# Nanobody substitutions against a bacterial DUF1937 protein

A helix-borne phenylalanine, flanked by glutamates, marks this site on the target, a bacterial DUF1937 domain-containing protein. All structures here are computed, and every outcome is judged from a modelled interface rather than measured.

Target sequence: MKKIYLAIPYTHEDASVREFRFELANQVTAKLINEGNIVYSPISSSHPLVKYGLPGHWDYWKEFDEFFIGVCDELHVVKADGWKQSTGVQAEIKIAETLGKPVIFIDVLDGDMVGV

Starting nanobody: QVQLVESGGGSAQPGGSLRLSCAVSGSGFTVLNMGWFRQAPGKQRELVARIFMSSGRTNYADSVKGRFTISRDNGWNTVYLQSNSLKPEDSAVYYCNVFVFSDNELVIYNYWGQGTQVTVSS

Numbering is sequential along each chain, not by antibody convention, and residues belong to the binder unless marked as the target's. Each variant is compared with the reference, the best design so far.

In the starting model, CDR3 pairs its backbone with target D107, L109 and G111. R50, F52 and F99 gather around target F20, R57 forms salt bridges with target E19 and E23, and CDR1 meets target Q27.

## S54→P, F99→Y, N110→Q

S54→P, F99→Y and N110→Q are together predicted to be beneficial. In CDR3, Y99 still rests on target F20, and Q110 keeps the backbone hydrogen bonds to target L109 and G111. In CDR2, P54 gives up a faint contact with target Q27. N59 gains target S16, while L106 loses its backbone bond to target D107. These contacts do not explain the gain. All three substitutions carry forward.

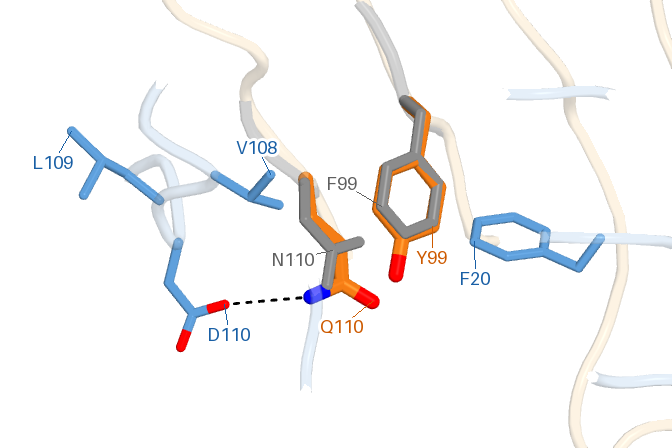
N110→Q and F99→Y near target F20 and L109, with old side chains gray, new ones orange and target residues blue. In every panel, a dashed line is a polar contact in that particular model; a bond that most other predictions lack is treated as absent in the text.

## R57→S, Y99→I, Q110→N

The predicted effect of R57→S, Y99→I and Q110→N is deleterious. Serine at CDR2 position 57 loses the salt bridges to target E19 and E23, whereas I99 and N110 keep their predecessors' contacts. Removing a positive charge beside the glutamates is the likeliest cost. The reference stays.

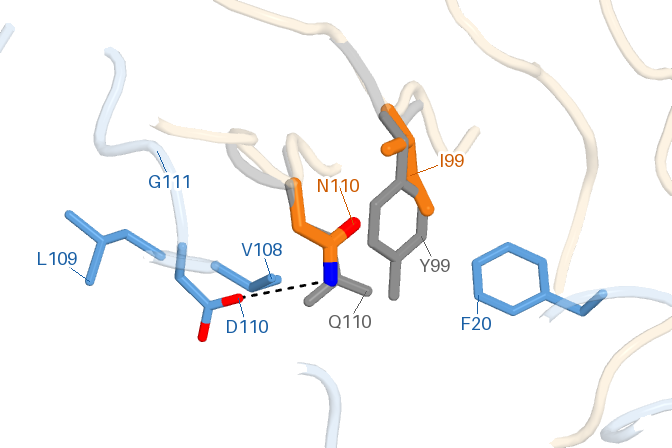
Q110→N and Y99→I beside target F20, L109 and G111.

## R50→T, L106→I, V107→A

R50→T with L106→I and V107→A is predicted to be strongly deleterious. T50 in CDR2 no longer holds target F20, and A107 in CDR3 leaves target L109 and only grazes target D107. Binder I106 adds target L32, but the two shortened side chains probably leave too much surface uncovered. None is kept.

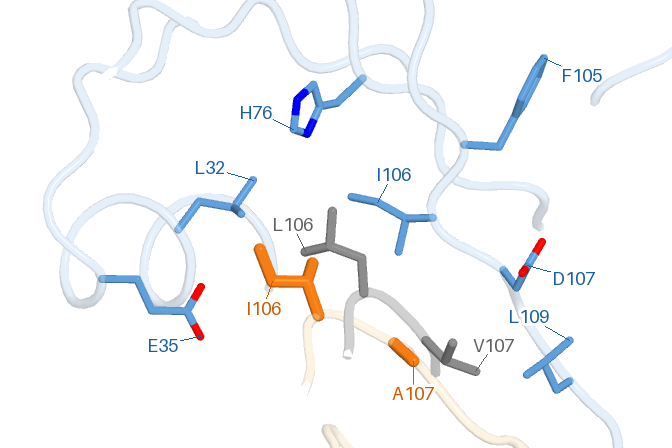
L106→I and V107→A near target L32, I106, D107 and L109.

## L32→F, F52→M, L106→F

Combining L32→F, F52→M and L106→F is predicted to be deleterious. F32 in CDR1 reaches target L24 but loses the backbone hydrogen bond to target Q27. M52 keeps target E23 but leaves target F20, perhaps sacrificing a favorable meeting of aromatic rings. Although F106 spreads onto target K31 and L32, the reference stands.

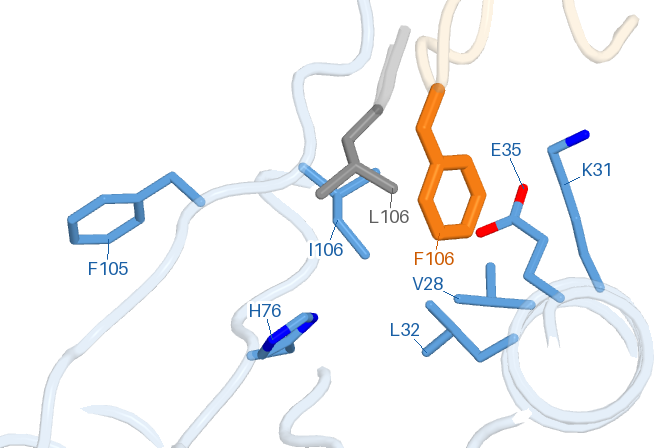
L106→F among target K31, L32 and I106.

## S55→A, L106→I, Y111→I

S55→A, L106→I and Y111→I form a set predicted to be deleterious. A55 loses a marginal contact with target E23, and I111 in CDR3 only brushes target G111, where tyrosine packs. Binder I106 still meets target I106. A flat ring may cover the glycine better than a branched side chain does. The set is dropped.

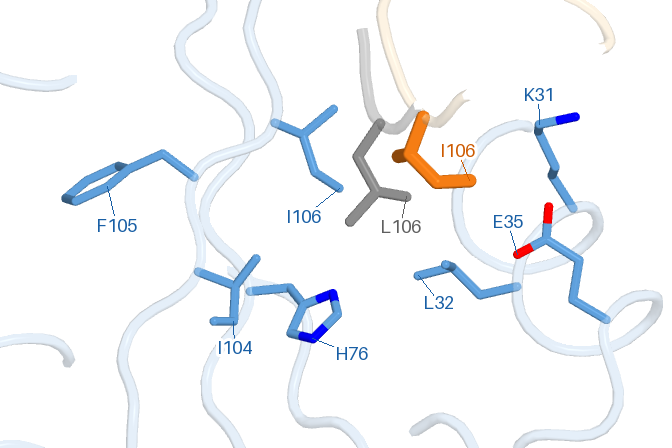
L106→I near target L32 and I106.

## Y99→F, D103→N, Q110→N

The variant with Y99→F, D103→N and Q110→N is predicted to be deleterious. F99 still contacts target F20, N103 still skims target K31, and N110 retains the backbone pairing, so the contacts offer no explanation. Two substitutions restore starting residues, suggesting that Y99 or Q110 is useful. Both remain in the reference.

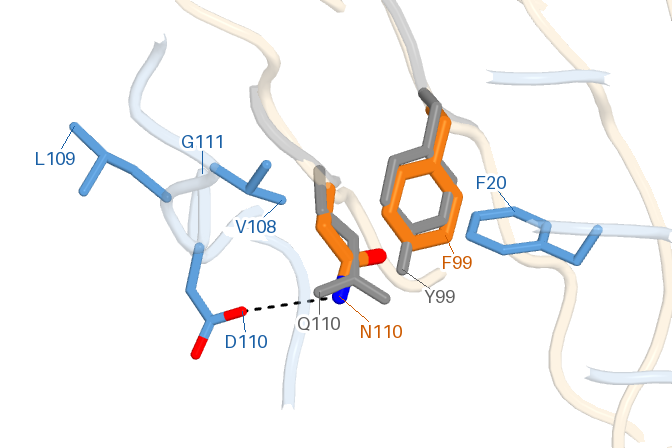
Q110→N and Y99→F with target F20, L109 and G111.

## R50→Q, I108→M, Y111→L

Together, R50→Q, I108→M and Y111→L are predicted to be deleterious. Q50 stays on target F20 and L111 on target G111. M108 keeps the CDR3 strand pairing and extends to target L24 and V28, while N59 loses target S16. The contacts reveal no clear cause, and the reference is unchanged.

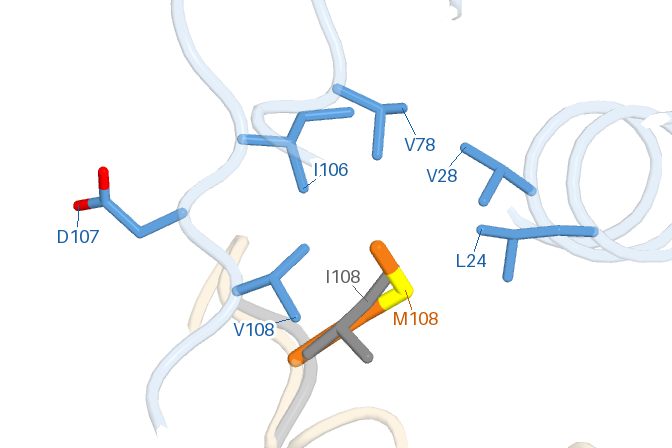
I108→M among target L24, V28, I106 and V108.

## T30→D, S102→P, D103→N

The predicted effect of T30→D, S102→P and D103→N is beneficial. The backbone of P102 hydrogen-bonds to target K31, which serine only grazes. D30 brings a negative charge from CDR1 near the same lysine, and N103 remains in light contact with it. Proline may steady CDR3 in a suitable shape, though its contribution is not isolated. This variant becomes the reference.

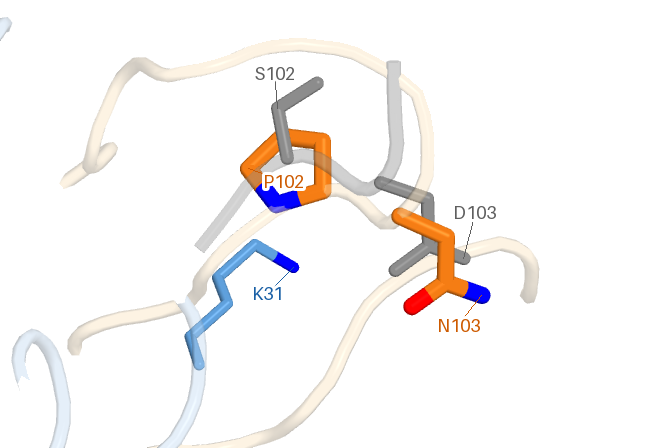
S102→P and D103→N beside target K31.

## L32→M, Y99→P, V107→F

L32→M, Y99→P and V107→F are jointly predicted to be deleterious. M32 and F107 preserve their positions' contacts, but P99 loses the tyrosine's packing against target F20 and V108. Amid other shifts, I108 leaves target L24 and S55 gains a hydrogen bond to target E23. The missing ring at 99 is a plausible cause. Nothing carries forward.

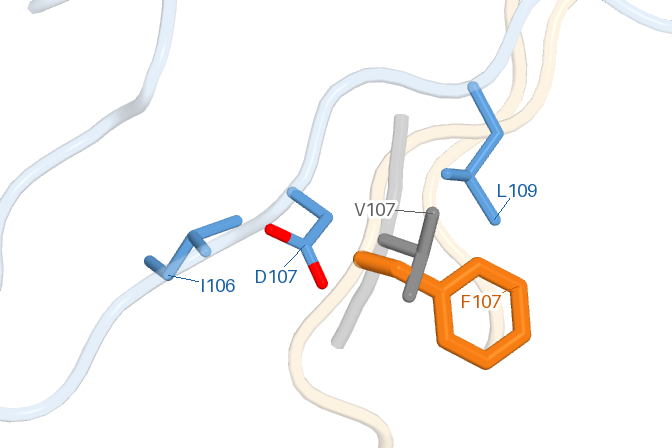
V107→F near target D107 and L109.

## N59→D, Y99→F, Y111→P

N59→D with Y99→F and Y111→P is predicted to be strongly deleterious. The binder cannot be placed reliably, so its new contacts are unknown. In the reference, N59 lies near target E19, where aspartate could be repelled. Y111 covers target G111 and D112, and proline there might distort the adjoining strand pairing. The reference is retained.

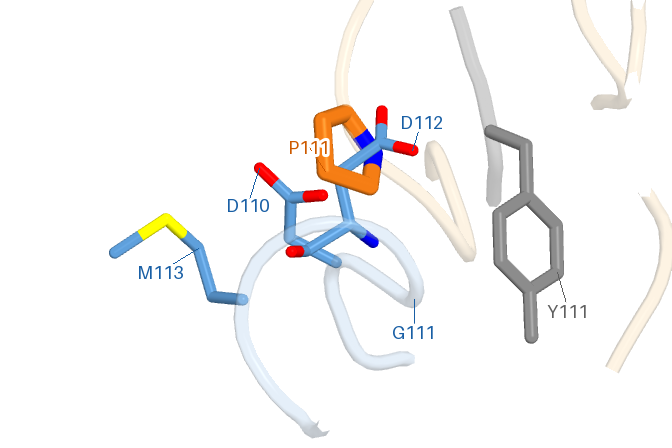
Y111→P laid onto the reference pose, near target G111 and D112.

## L32→T, F101→I, Q110→H

Combining L32→T, F101→I and Q110→H is predicted to be beneficial. H110 keeps the backbone bonds and adds packing against target L109 and D110. T32 stays on target Q27 without its backbone bond, and I101 keeps target K31 but leaves target V28. N33 now meets target F20, P54 meets target Q27, and S55 hydrogen-bonds to target E23. The histidine ring and resettled loops may both help. All three substitutions enter the reference.

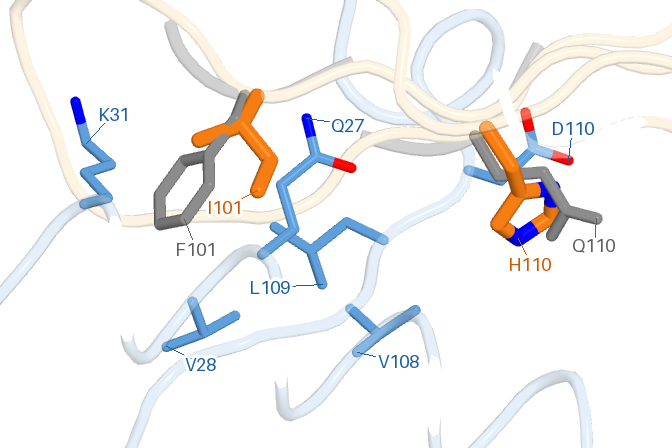
Q110→H and F101→I with target V28, K31, L109 and D110.

## F52→L, I101→T, Y111→H

F52→L, I101→T and Y111→H are predicted to be strongly deleterious as a group. L52 trades target F20 for target E19, and target E23 loses its bonds to S55 and R57. T101 stays on target K31, while H111 exchanges target V116 for target D112. A loosened CDR2 probably contributes. The reference stays.

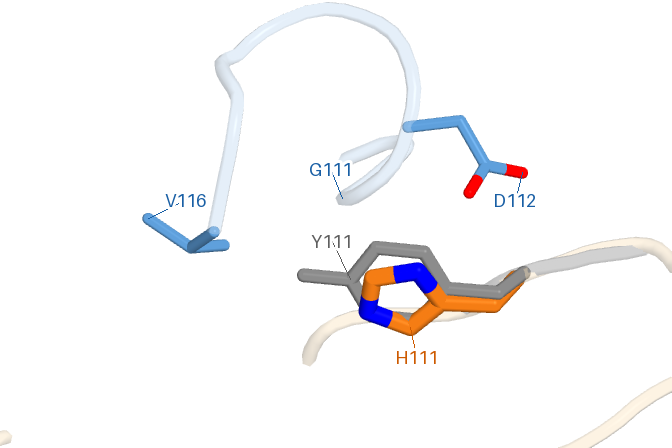
Y111→H near target G111, D112 and V116.

## T32→V, R50→K, Y109→L

The prediction for T32→V, R50→K and Y109→L is strongly deleterious. V32 still meets target Q27. K50 keeps the charge but scarcely reaches target F20, suggesting that arginine's flat guanidinium group suits the ring. In CDR3, binder L109 retains target L109 but loses the tyrosine's reach to target G111, V114 and V116. None is adopted.

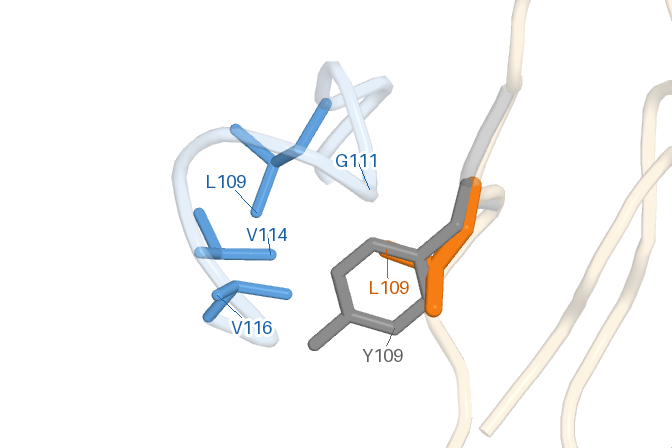
Y109→L with target L109, G111, V114 and V116.

## I101→L, L106→Y, I108→L

Together, I101→L, L106→Y and I108→L are predicted to be deleterious. Both leucines preserve the isoleucines' contacts. Y106 leaves target K31, reaches target I104 and hydrogen-bonds to target H76. Further along CDR3, Y109 loses its packing and Y111 its hydrogen bond with target V116, which may outweigh those gains. The reference stands.

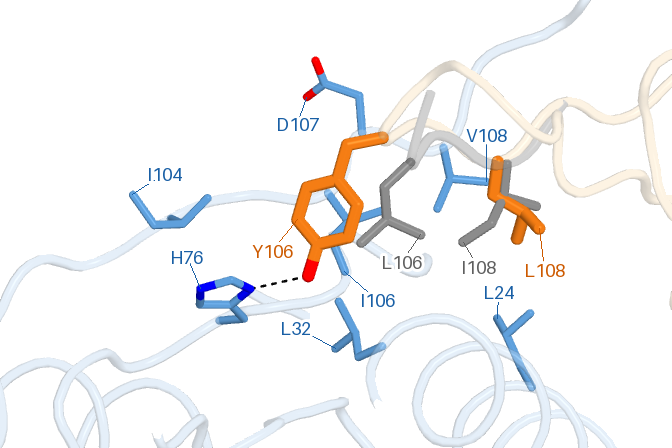
I108→L and L106→Y among target L24, H76, I106 and V108.

## N33→L, R50→L, I108→P

The variant carrying N33→L, R50→L and I108→P is predicted to be strongly deleterious. No dependable binding geometry emerges, so any explanation is tentative. Proline lacks the amide hydrogen that I108 offers for pairing with the target strand, and the leucines replace two partners of target F20. The variant is set aside.

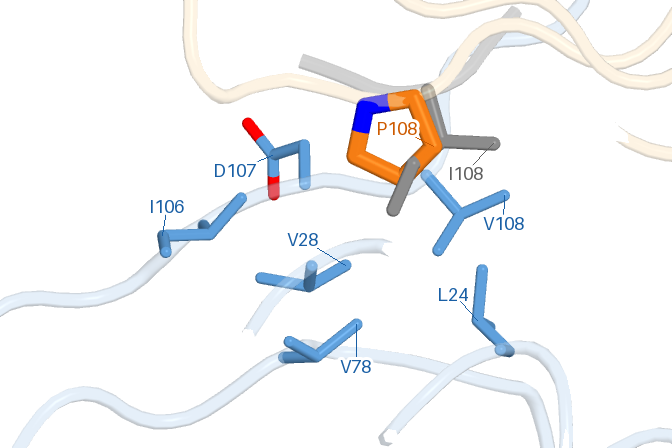
I108→P near target L24, D107 and V108.

## R50→L, E105→L, V107→I

R50→L with E105→L and V107→I is predicted to be strongly deleterious. L50 loses target F20, and L105 in CDR3 removes a negative charge lying close to target K31. I107 keeps the valine's contacts, though H110 stops packing against target L109. Either lost charged side chain could matter, and the reference retains both.

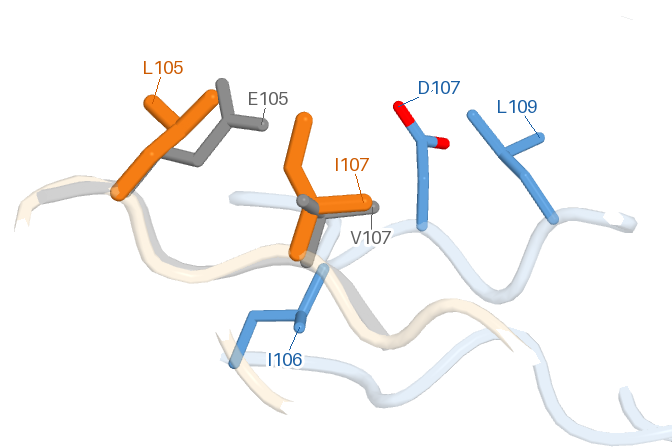
V107→I and E105→L beside target I106, D107 and L109.

## S55→Y, R57→Y, I101→L

The predicted effect of S55→Y, R57→Y and I101→L is strongly deleterious. Y55 loses the hydrogen bond to target E23, and Y57 merely rests against target E19, with no salt bridges. L101 adds target Q27. Bulky neutral rings appear poorly matched to the glutamate pair. The reference is unchanged.

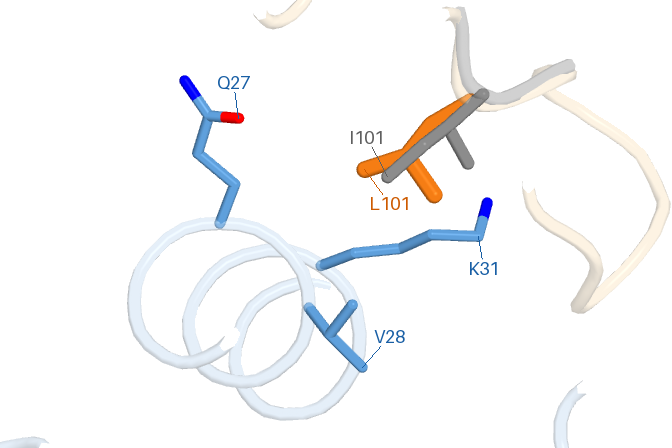
I101→L near target Q27, V28 and K31.

## V31→I, T32→M, I108→L

V31→I, T32→M and I108→L are jointly predicted to be deleterious. I31 loses a faint contact with target Q27, while M32 gains a backbone bond to it and reaches target L24. L108 adds target V28. The cost may lie elsewhere, since N33, Y109 and H110 lose packing against target F20, V116 and L109, respectively. Nothing is kept.

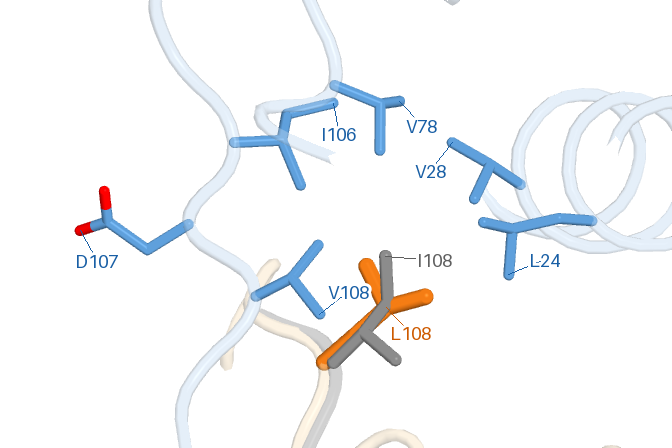
I108→L among target L24, V28 and V108.

## F52→I, S55→L, Y111→W

Combining F52→I, S55→L and Y111→W is predicted to be strongly deleterious. I52 leaves target F20, and L55 has no hydroxyl to bond with target E23. W111 reproduces the tyrosine's contacts, which points toward CDR2 as the cause, although Y109 and H110 also lose some packing. The reference stays.

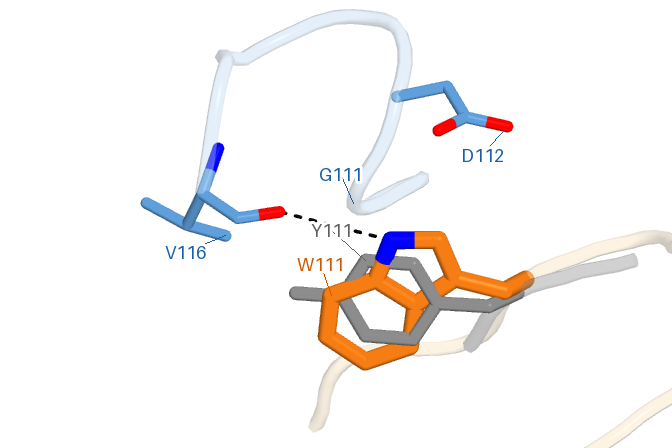
Y111→W beside target G111, D112 and V116.

## What this target wants from a binder

The best design carries T30→D, L32→T, S54→P, F99→Y, F101→I, S102→P, D103→N and N110→H. It is predicted to be far better than the start, with a confidently modelled interface.

Final nanobody: QVQLVESGGGSAQPGGSLRLSCAVSGSGFDVTNMGWFRQAPGKQRELVARIFMPSGRTNYADSVKGRFTISRDNGWNTVYLQSNSLKPEDSAVYYCNVYVIPNNELVIYHYWGQGTQVTVSS

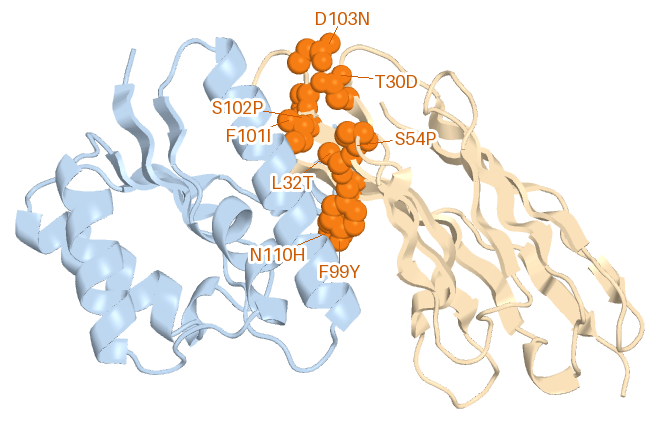
The final complex, with the target pale blue, the binder pale orange and side chains that differ from the start as orange spheres.

Because substitutions come in groups, single-position preferences are inferences. Around target F20, the predictions favor broad, flat side chains: R50, F52 and Y99. Beside target E19 and E23, they favor a positive R57 and a small hydrogen-bonding S55. Compact T32 and P54 meet target Q27, while target K31 takes packing from I101 and backbone bonds from P102 and N103.

Along the target strand, the predictions favor backbone pairing through I108 and H110, aliphatic side chains at 106 to 108, and tyrosines at 109 and 111 that reach target G111 and V116. They disfavor shortening R50, removing the ring at 52, neutralizing R57, or placing proline at 99, 108 or 111, even though designs with proline at 54 and 102 fare well.